Designing a nanobody against a colicin D immunity protein domain

A glutamate sits on a helix among isoleucines, a tyrosine and a leucine, a charge in largely greasy company. It marks the binding site on our target, the colicin D immunity protein domain-containing protein of Enterocloster clostridioformis. All structures here are predicted, and every verdict on binding comes from scoring those structures, not from measurement.

The target sequence: MENQVLQQIADYLNGKITKEEYSIIVQEYMTLCGDDLIKRNISFYQKFMESVPDICLYYVDEPDDSDYKEREFRKNIQLIYRELMNLT

The starting nanobody: QVQLQESGGGLVQAGGSLRLSCAASGYTGKIYGTGWYRQAPGKEREFVAAILSLGITVYADSVKGRFTISRDNAKNTVYLQMNSLKPEDTAVYYCAAILEDRPGEPYWGQGTQVTVSS

The two are predicted to dock like this:
Amino acid sequence: MENQVLQQIADYLNGKITKEEYSIIVQEYMTLCGDDLIKRNISFYQKFMESVPDICLYYVDEPDDSDYKEREFRKNIQLIYRELMNLT
Amino acid sequence: QVQLQESGGGLVQAGGSLRLSCAASGYTGKIYGTGWYRQAPGKEREFVAAILSLGITVYADSVKGRFTISRDNAKNTVYLQMNSLKPEDTAVYYCAAILEDRPGEPYWGQGTQVTVSS
């Protein structure tokens, strides 16, 4: 469960998926699998939910100024990635 | 309104196989993610498997290696191939799908009974 979340972040950071694709995948994962992740590792779930939905909302859902939004999305996702790895 | 229908449930002996289907009838838009869940009498509903928009699959540890989730986009149908079935797999199996028109709230099927006898 945790490794799948980390792999989705890595796929974005390595250019395999766009921030728009990542935002969709994250929403699907948390909707379909979130309760199972809570049972397995509530601290990981809580850290993820603390910021990633807001990062997606703020930097993905408005398509203007895409260069600024891409830089900020990447920066914030890298920070949460490091924190999530510490909770596995 | 969109209707999800599960099919393929039934009675099978331990070690046997079943394939469940989940179809999204009356819908022509984009289907994002689809999941399978199960609930045995007196137990909480538990996650079984999911297939996400880019073909990413997720499995519960209890079914990994025995169950395979797949999608046929031409038919708008998701399959759960269940092999090496155990009596512990006995439950009502539900599918849920995230559709483009309601991205935060999945649609649910009615459930199909799977009974694995020893």

Numbering runs sequentially along each chain, without an antibody scheme. That glutamate is the target's Glu28, and at the start it takes hydrogen bonds from the nanobody's Gly33 in CDR1 and Ser53 in CDR2. Nanobody framework residues Tyr37 and Phe47 meet the target's Leu32 and Cys33, respectively, while Asp61 pairs with the target's Arg40. Each trial mutates the parent, meaning the best design so far.

What does L52D do, given that Leu52 in CDR2 rests against the target's Glu28 and Tyr29? It is computed to be strongly unfavorable. No reliable pose emerges, so there are no new contacts to inspect. Plausibly, the mutation both removes a hydrophobic contact and forces a carboxylate next to another.

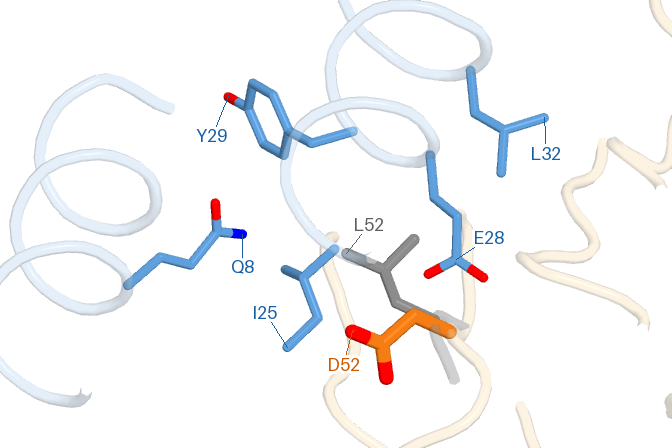
L52D, overlaid on the parent's pose, near Gln8, Ile25, Glu28, Tyr29 and Leu32, with the old side chain gray, the new one orange and target residues blue. Only one of the repeated predictions is pictured each time, with dashes for its possible hydrogen bonds; the text counts only contacts that most of the models share.

Gly33 bonds to the target's Glu28 through its backbone, so what follows from G33D? The variant is inferior by the score. Asp33 presses against the target's Glu28 and Leu32, bringing like charges together. Two backbone hydrogen bonds appear elsewhere, but the nanobody's Ala50, Leu52 and Val58 each lose a contact, which suggests that making room for the side chain shifts the interface.

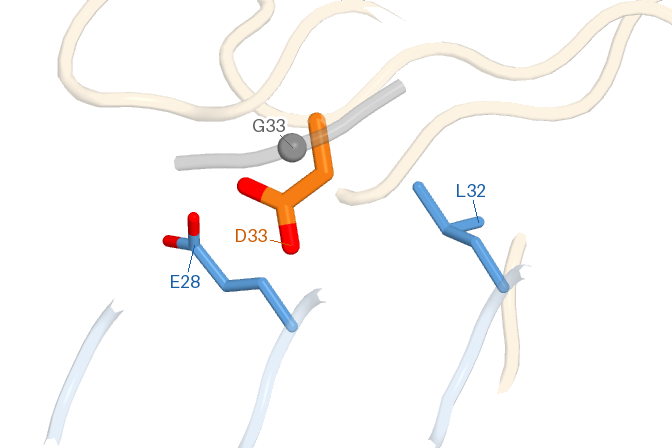
G33D beside the target's Glu28 and Leu32.

How about K30P/I31L, at two CDR1 positions with no steady hold on the target? The pair is computed to be favorable and becomes the parent. Neither new residue makes a lasting contact, although Pro103 in CDR3 now meets the target's Gln27. Proline restricts the backbone and may help shape the loop, but the contacts explain little, and neither mutation can be credited alone.

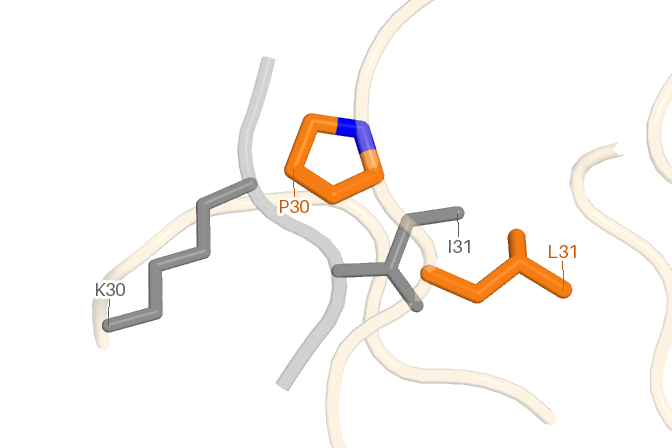
K30P/I31L, with no target residue near enough to draw.

Tyr32 in CDR1 grazes the target's Glu28, while in CDR3 Ile98 lies against Glu28, Thr31 and Leu32, and Gly104 just reaches Thr31. Where does Y32Q/I98A/G104Y leave us? With a design that is superior by the score, and all three mutations are carried forward. Gln32 only brushes the target, and Ala98 keeps the isoleucine's partners. Tyr104 spreads over the target's Gln27, Met30, Met49 and Pro53 and makes a backbone hydrogen bond with Thr31. A broad ring suits such a largely nonpolar patch and is the likeliest contributor, though this trial does not isolate it.

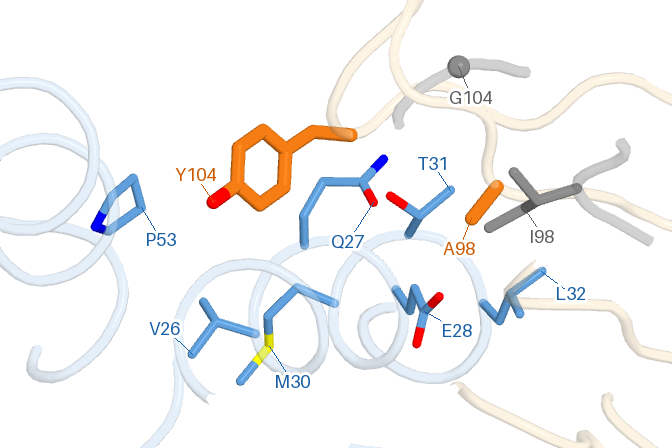
I98A and G104Y among the target's Val26, Gln27, Glu28, Met30, Thr31, Leu32 and Pro53.

What comes of T34I/L52F, where Thr34 skims the target's Leu32 and Leu52 lies on Glu28 and Tyr29? The result is computed to be unfavorable. Ile34 remains peripheral, Phe52 adds the target's Leu32 to its partners, and Tyr104 reaches the target's Val26. More contact need not mean a better fit: the ring may be awkward here, or the fault may lie at position 34.

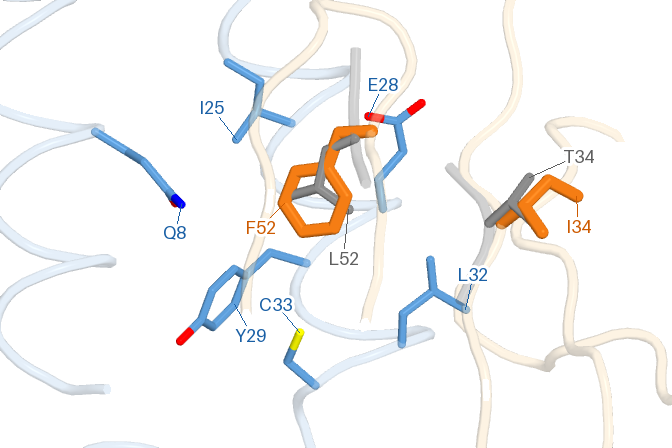
T34I/L52F with the target's Gln8, Ile25, Glu28, Tyr29, Leu32 and Cys33.

Ala50 sits on the target's Leu32, beside Leu52 on Glu28 and Tyr29. How does A50W/L52G fare? By the score it is far inferior. Trp50 touches all three of those target residues, Gly52 hardly reaches Glu28, and the nanobody's Val58 loses the target's Cys33. A large ring anchored elsewhere seems a poor substitute for the leucine's fit.

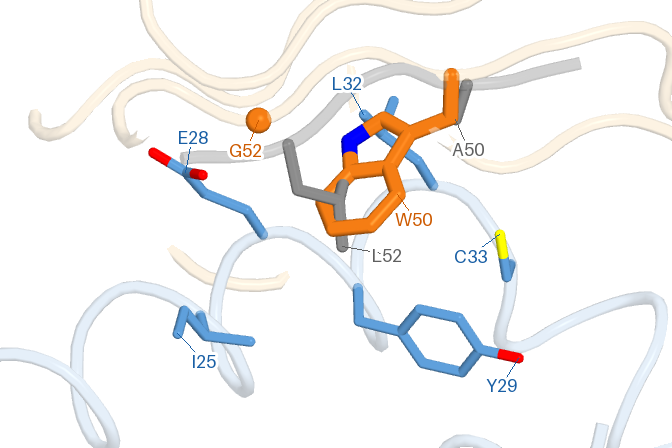
A50W/L52G facing the target's Ile25, Glu28, Tyr29, Leu32 and Cys33.

And V58M, at a CDR2 valine touching the target's Gln4, Tyr29 and Cys33? This mutation is computed to be unfavorable. Met58 has the same partners, so the contacts offer no explanation. Perhaps a flexible chain pays more to settle where a compact one already fits.

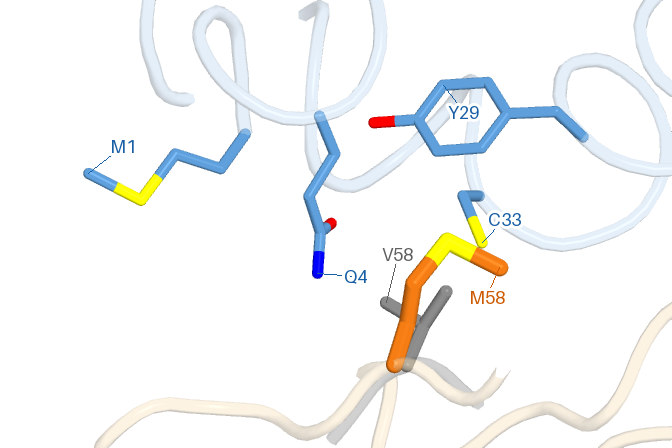
V58M near the target's Met1, Gln4, Tyr29 and Cys33.

Thr34 is at the fringe of the target's Leu32, and Pro106 in CDR3 leans on the target's Thr31. What should we expect of T34F/P106R? It proves inferior by the score. Phe34 still scarcely touches, while Arg106 keeps Thr31 and forms a salt bridge with the target's Asp35. However, Gly33 loses its hydrogen bond to Glu28, and Ala98 its contact there. An added ion pair at the edge may not repay a disturbed center.

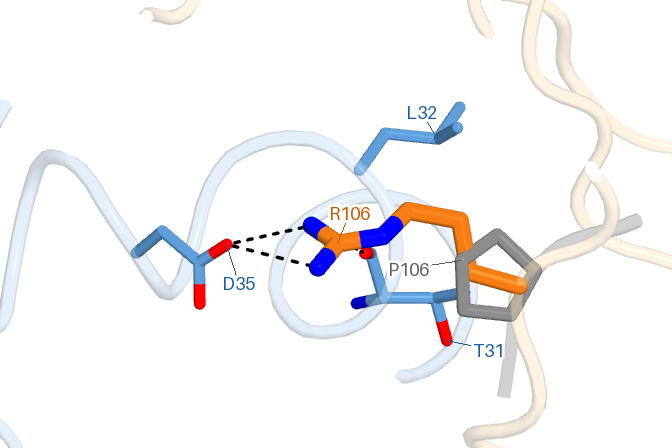
P106R with the target's Thr31, Leu32 and Asp35.

What happens with G33E/L99F, which replaces the glycine bonded to the target's Glu28 and a CDR3 leucine grazing Gln27? The computed effect is strongly unfavorable. Phe99 finds no steady partner, and Glu33 lies against the target's Glu28 and Leu32, again placing acid beside acid. Leu52, Val58 and Ala98 each shed a contact. The resemblance to G33D points to crowding and repulsion, though L99F may contribute.

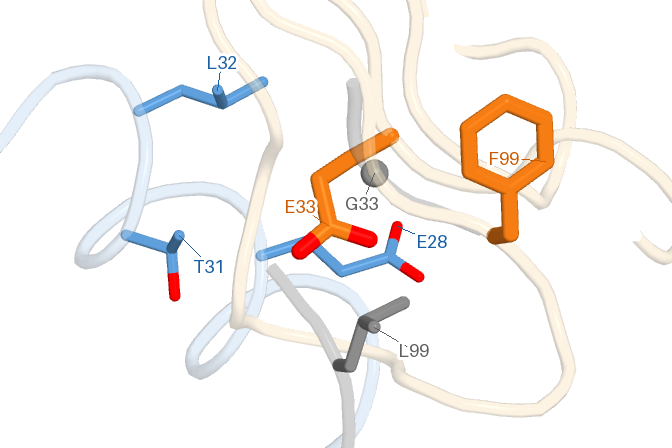
G33E/L99F near the target's Glu28, Thr31 and Leu32.

Asp101 in CDR3 has no stable contact with the target, so what does D101E bring? A variant superior by the score, which becomes the parent. Glu101 makes no steady contact either, but in CDR1 Pro30 now meets the target's Ile24, and Leu31 meets Ile24 and Gln27. The effect appears indirect, perhaps through how the two loops settle together.

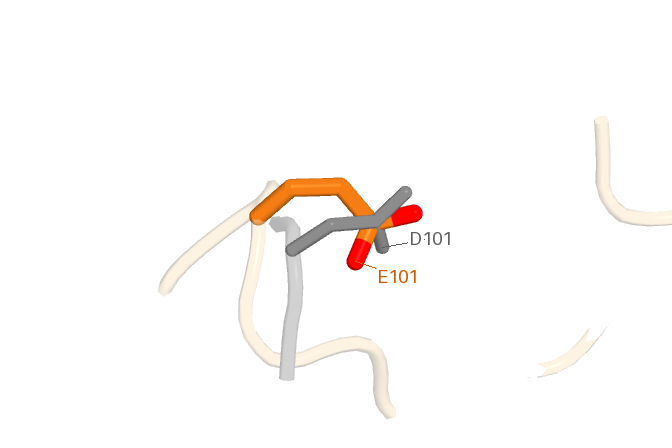
D101E, with no target residue within drawing range.

Ala98 nestles against the target's Glu28, Thr31 and Leu32, and Tyr104 covers the patch from Val26 to Pro53. What is the verdict on A98F/Y104M? It is computed to be highly unfavorable. Phe98 keeps the alanine's partners, but Met104 merely brushes Gln27, and the contacts of Pro30 and Leu31 with Ile24 and Gln27 vanish. Losing the tyrosine's broad footprint probably matters, although bulk at position 98 could also displace the loops.

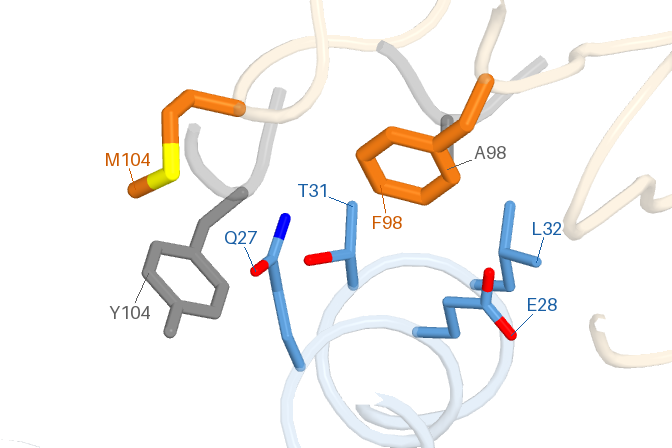
A98F/Y104M, with the parent overlaid on the new pose, near the target's Gln27, Glu28, Thr31 and Leu32.

What of L52I, at the leucine resting on the target's Glu28 and Tyr29? The score is essentially unchanged, and the parent stays. Ile52 retains both partners, though Leu31 slips off the target's Ile24. Together with the earlier substitutions, this suggests that the position suits a medium-sized aliphatic side chain, with some freedom in its branching.

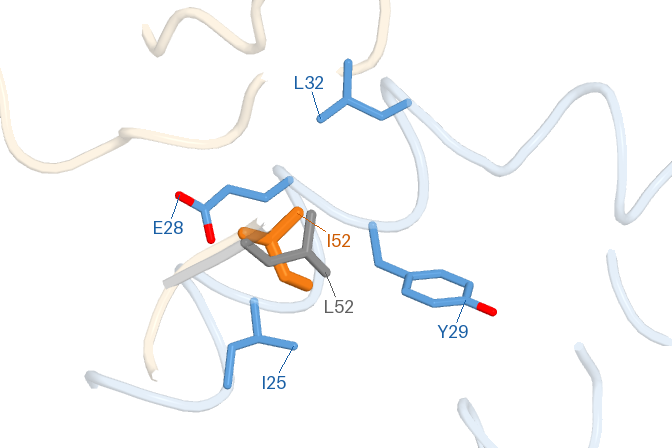
L52I beside the target's Ile25, Glu28, Tyr29 and Leu32.

How does P106K, made alone, compare with the proline lying on the target's Thr31? It is inferior by the score. Lys106 touches the target's Thr31 and Leu32, hydrogen bonds to the Thr31 backbone and pairs with Asp35. Yet Pro30 and Leu31 lose their hold on Ile24 and Gln27. Proline's stiffness may help position the loops, and an exposed salt bridge often yields little because water competes for both charges.

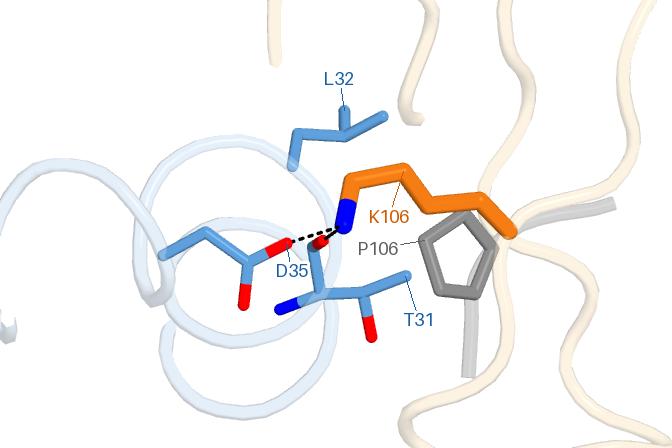
P106K with the target's Thr31, Leu32 and Asp35.

In the parent, Leu31 contacts the target's Ile24, Gln27 and Glu28, and Gln32 has a backbone hydrogen bond with Glu28. What does L31P/Q32E make of this stretch? The combination is computed to be unfavorable. Pro31 has no steady contact, Glu32 only skims Glu28, and Pro30 leaves Ile24. A second proline may bend CDR1 away, and another acid near Glu28 is unlikely to help.

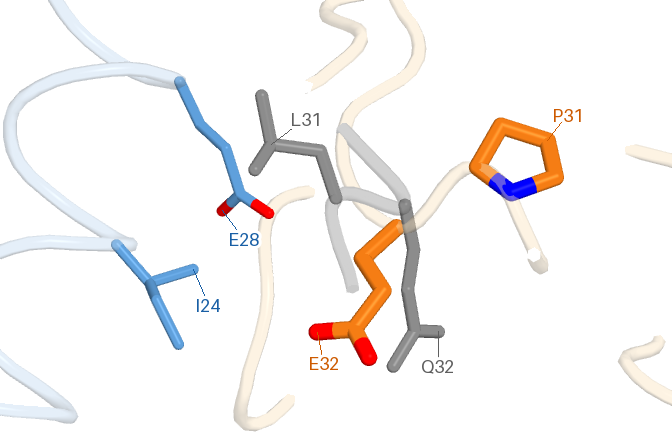
L31P/Q32E, with the parent overlaid on the new pose, near the target's Ile24 and Glu28.

Ser53 holds the target's Glu28 with both backbone and side chain. Where does S53T land? About level with the parent by the score, so it is not adopted. Thr53 keeps the backbone bond, loses the side-chain bond and lies against the target's Ile24, Ile25 and Glu28, while the nanobody's Leu54 leaves Ile25. The gains and losses seem to cancel.

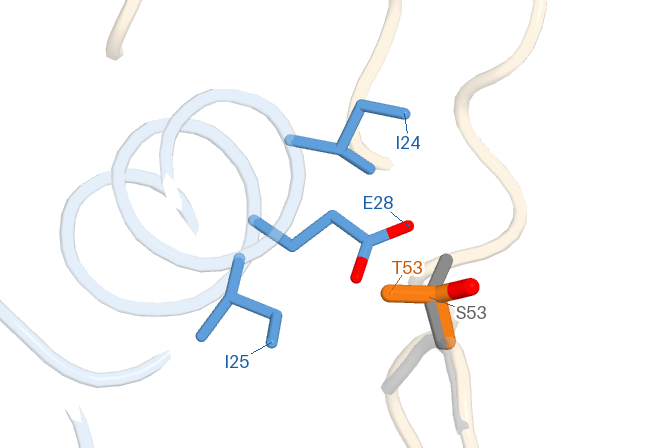
S53T among the target's Ile24, Ile25 and Glu28.

What follows from G33F/G35Y/A96F, where Gly33 bonds to the target's Glu28, and Gly35 and Ala96 lightly touch its Leu32? The variant is far inferior by the score, and no dependable pose is found. Three rings probably overfill the space that receives the helix. The blame cannot be divided, but every side chain tried at position 33, charged or not, has come with a setback.

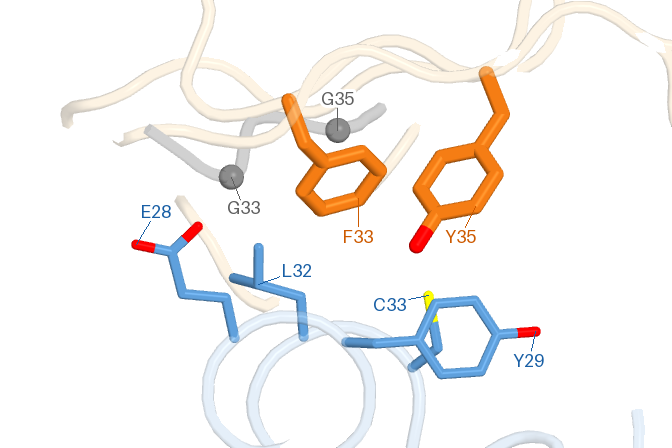
G33F and G35Y with the target's Glu28, Tyr29, Leu32 and Cys33.

Leu31 lies on the target's Ile24, Gln27 and Glu28, Leu54 on Glu21 and Ile25, and Pro106 on Thr31. How does L31P/L54I/P106A turn out? It is computed to be unfavorable. Pro31 again loses touch, Ile54 keeps only Ile25, and Ala106 hardly reaches Thr31. Gln32 also gives up its bond to Glu28. Several small losses around the rim may add up.

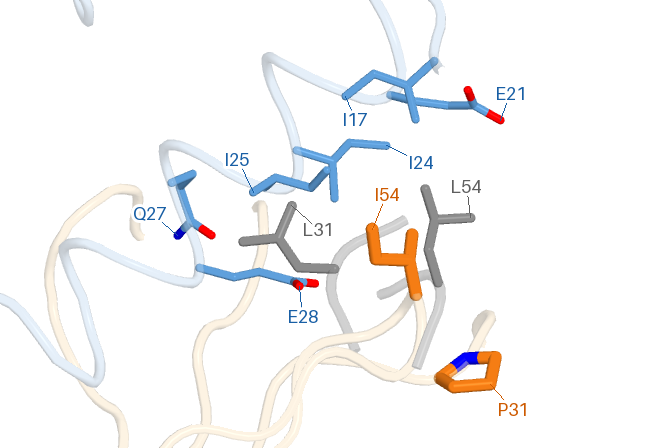
L31P and L54I near the target's Ile17, Glu21, Ile24, Ile25, Gln27 and Glu28.

And what of L52G/I56T, with Leu52 on the target's Glu28 and Tyr29 and Ile56 on its Ile25? The score marks it as greatly inferior. Gly52 and Thr56 are left grazing Glu28 and Ile25, respectively, and Pro30 and Leu31 lose Ile24 and Gln27. Stripping hydrophobic surface from CDR2 likely leaves the helix poorly supported.

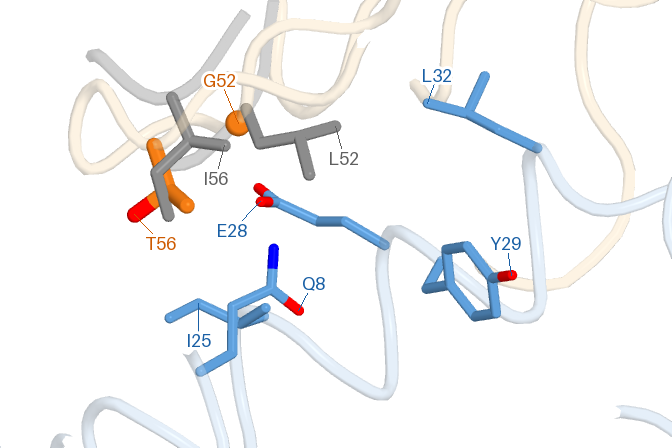
L52G/I56T facing the target's Gln8, Ile25, Glu28, Tyr29 and Leu32.

The best design overall carries K30P/I31L/Y32Q/I98A/D101E/G104Y. It is far superior to the start by the score, and its interface is predicted with confidence, though real binding remains untested.

Its sequence: QVQLQESGGGLVQAGGSLRLSCAASGYTGPLQGTGWYRQAPGKEREFVAAILSLGITVYADSVKGRFTISRDNAKNTVYLQMNSLKPEDTAVYYCAAALEERPYEPYWGQGTQVTVSS

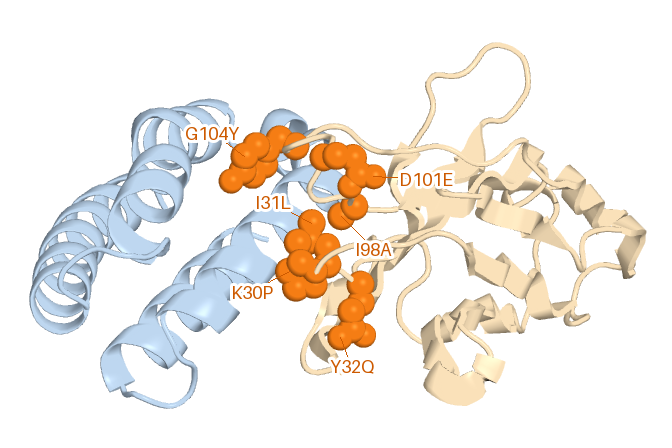
The final complex, with the target pale blue, the nanobody pale orange and the side chains that differ from the start as orange spheres.

So what does this target want? The predictions favor meeting its Glu28 with neutral hydrogen bonds from nanobody positions 32, 33 and 53, with glycine at 33 and serine or threonine at 53. Around that center they favor fitted hydrophobic side chains: leucine or isoleucine at 52 against the target's Tyr29, Leu54 and Ile56 on Ile25, a compact valine at 58, and Pro30 and Leu31 on Ile24. The best model keeps alanines at 50 and 98 beside the target's Leu32, lays Tyr104 across Met30, Met49 and Pro53, and retains Pro106 on Thr31 and the noncontacting Glu101. The predictions discourage acids close to Glu28, large rings crowded against Leu32, glycine at 52, proline at 31, and trading Pro106 for a salt bridge to Asp35.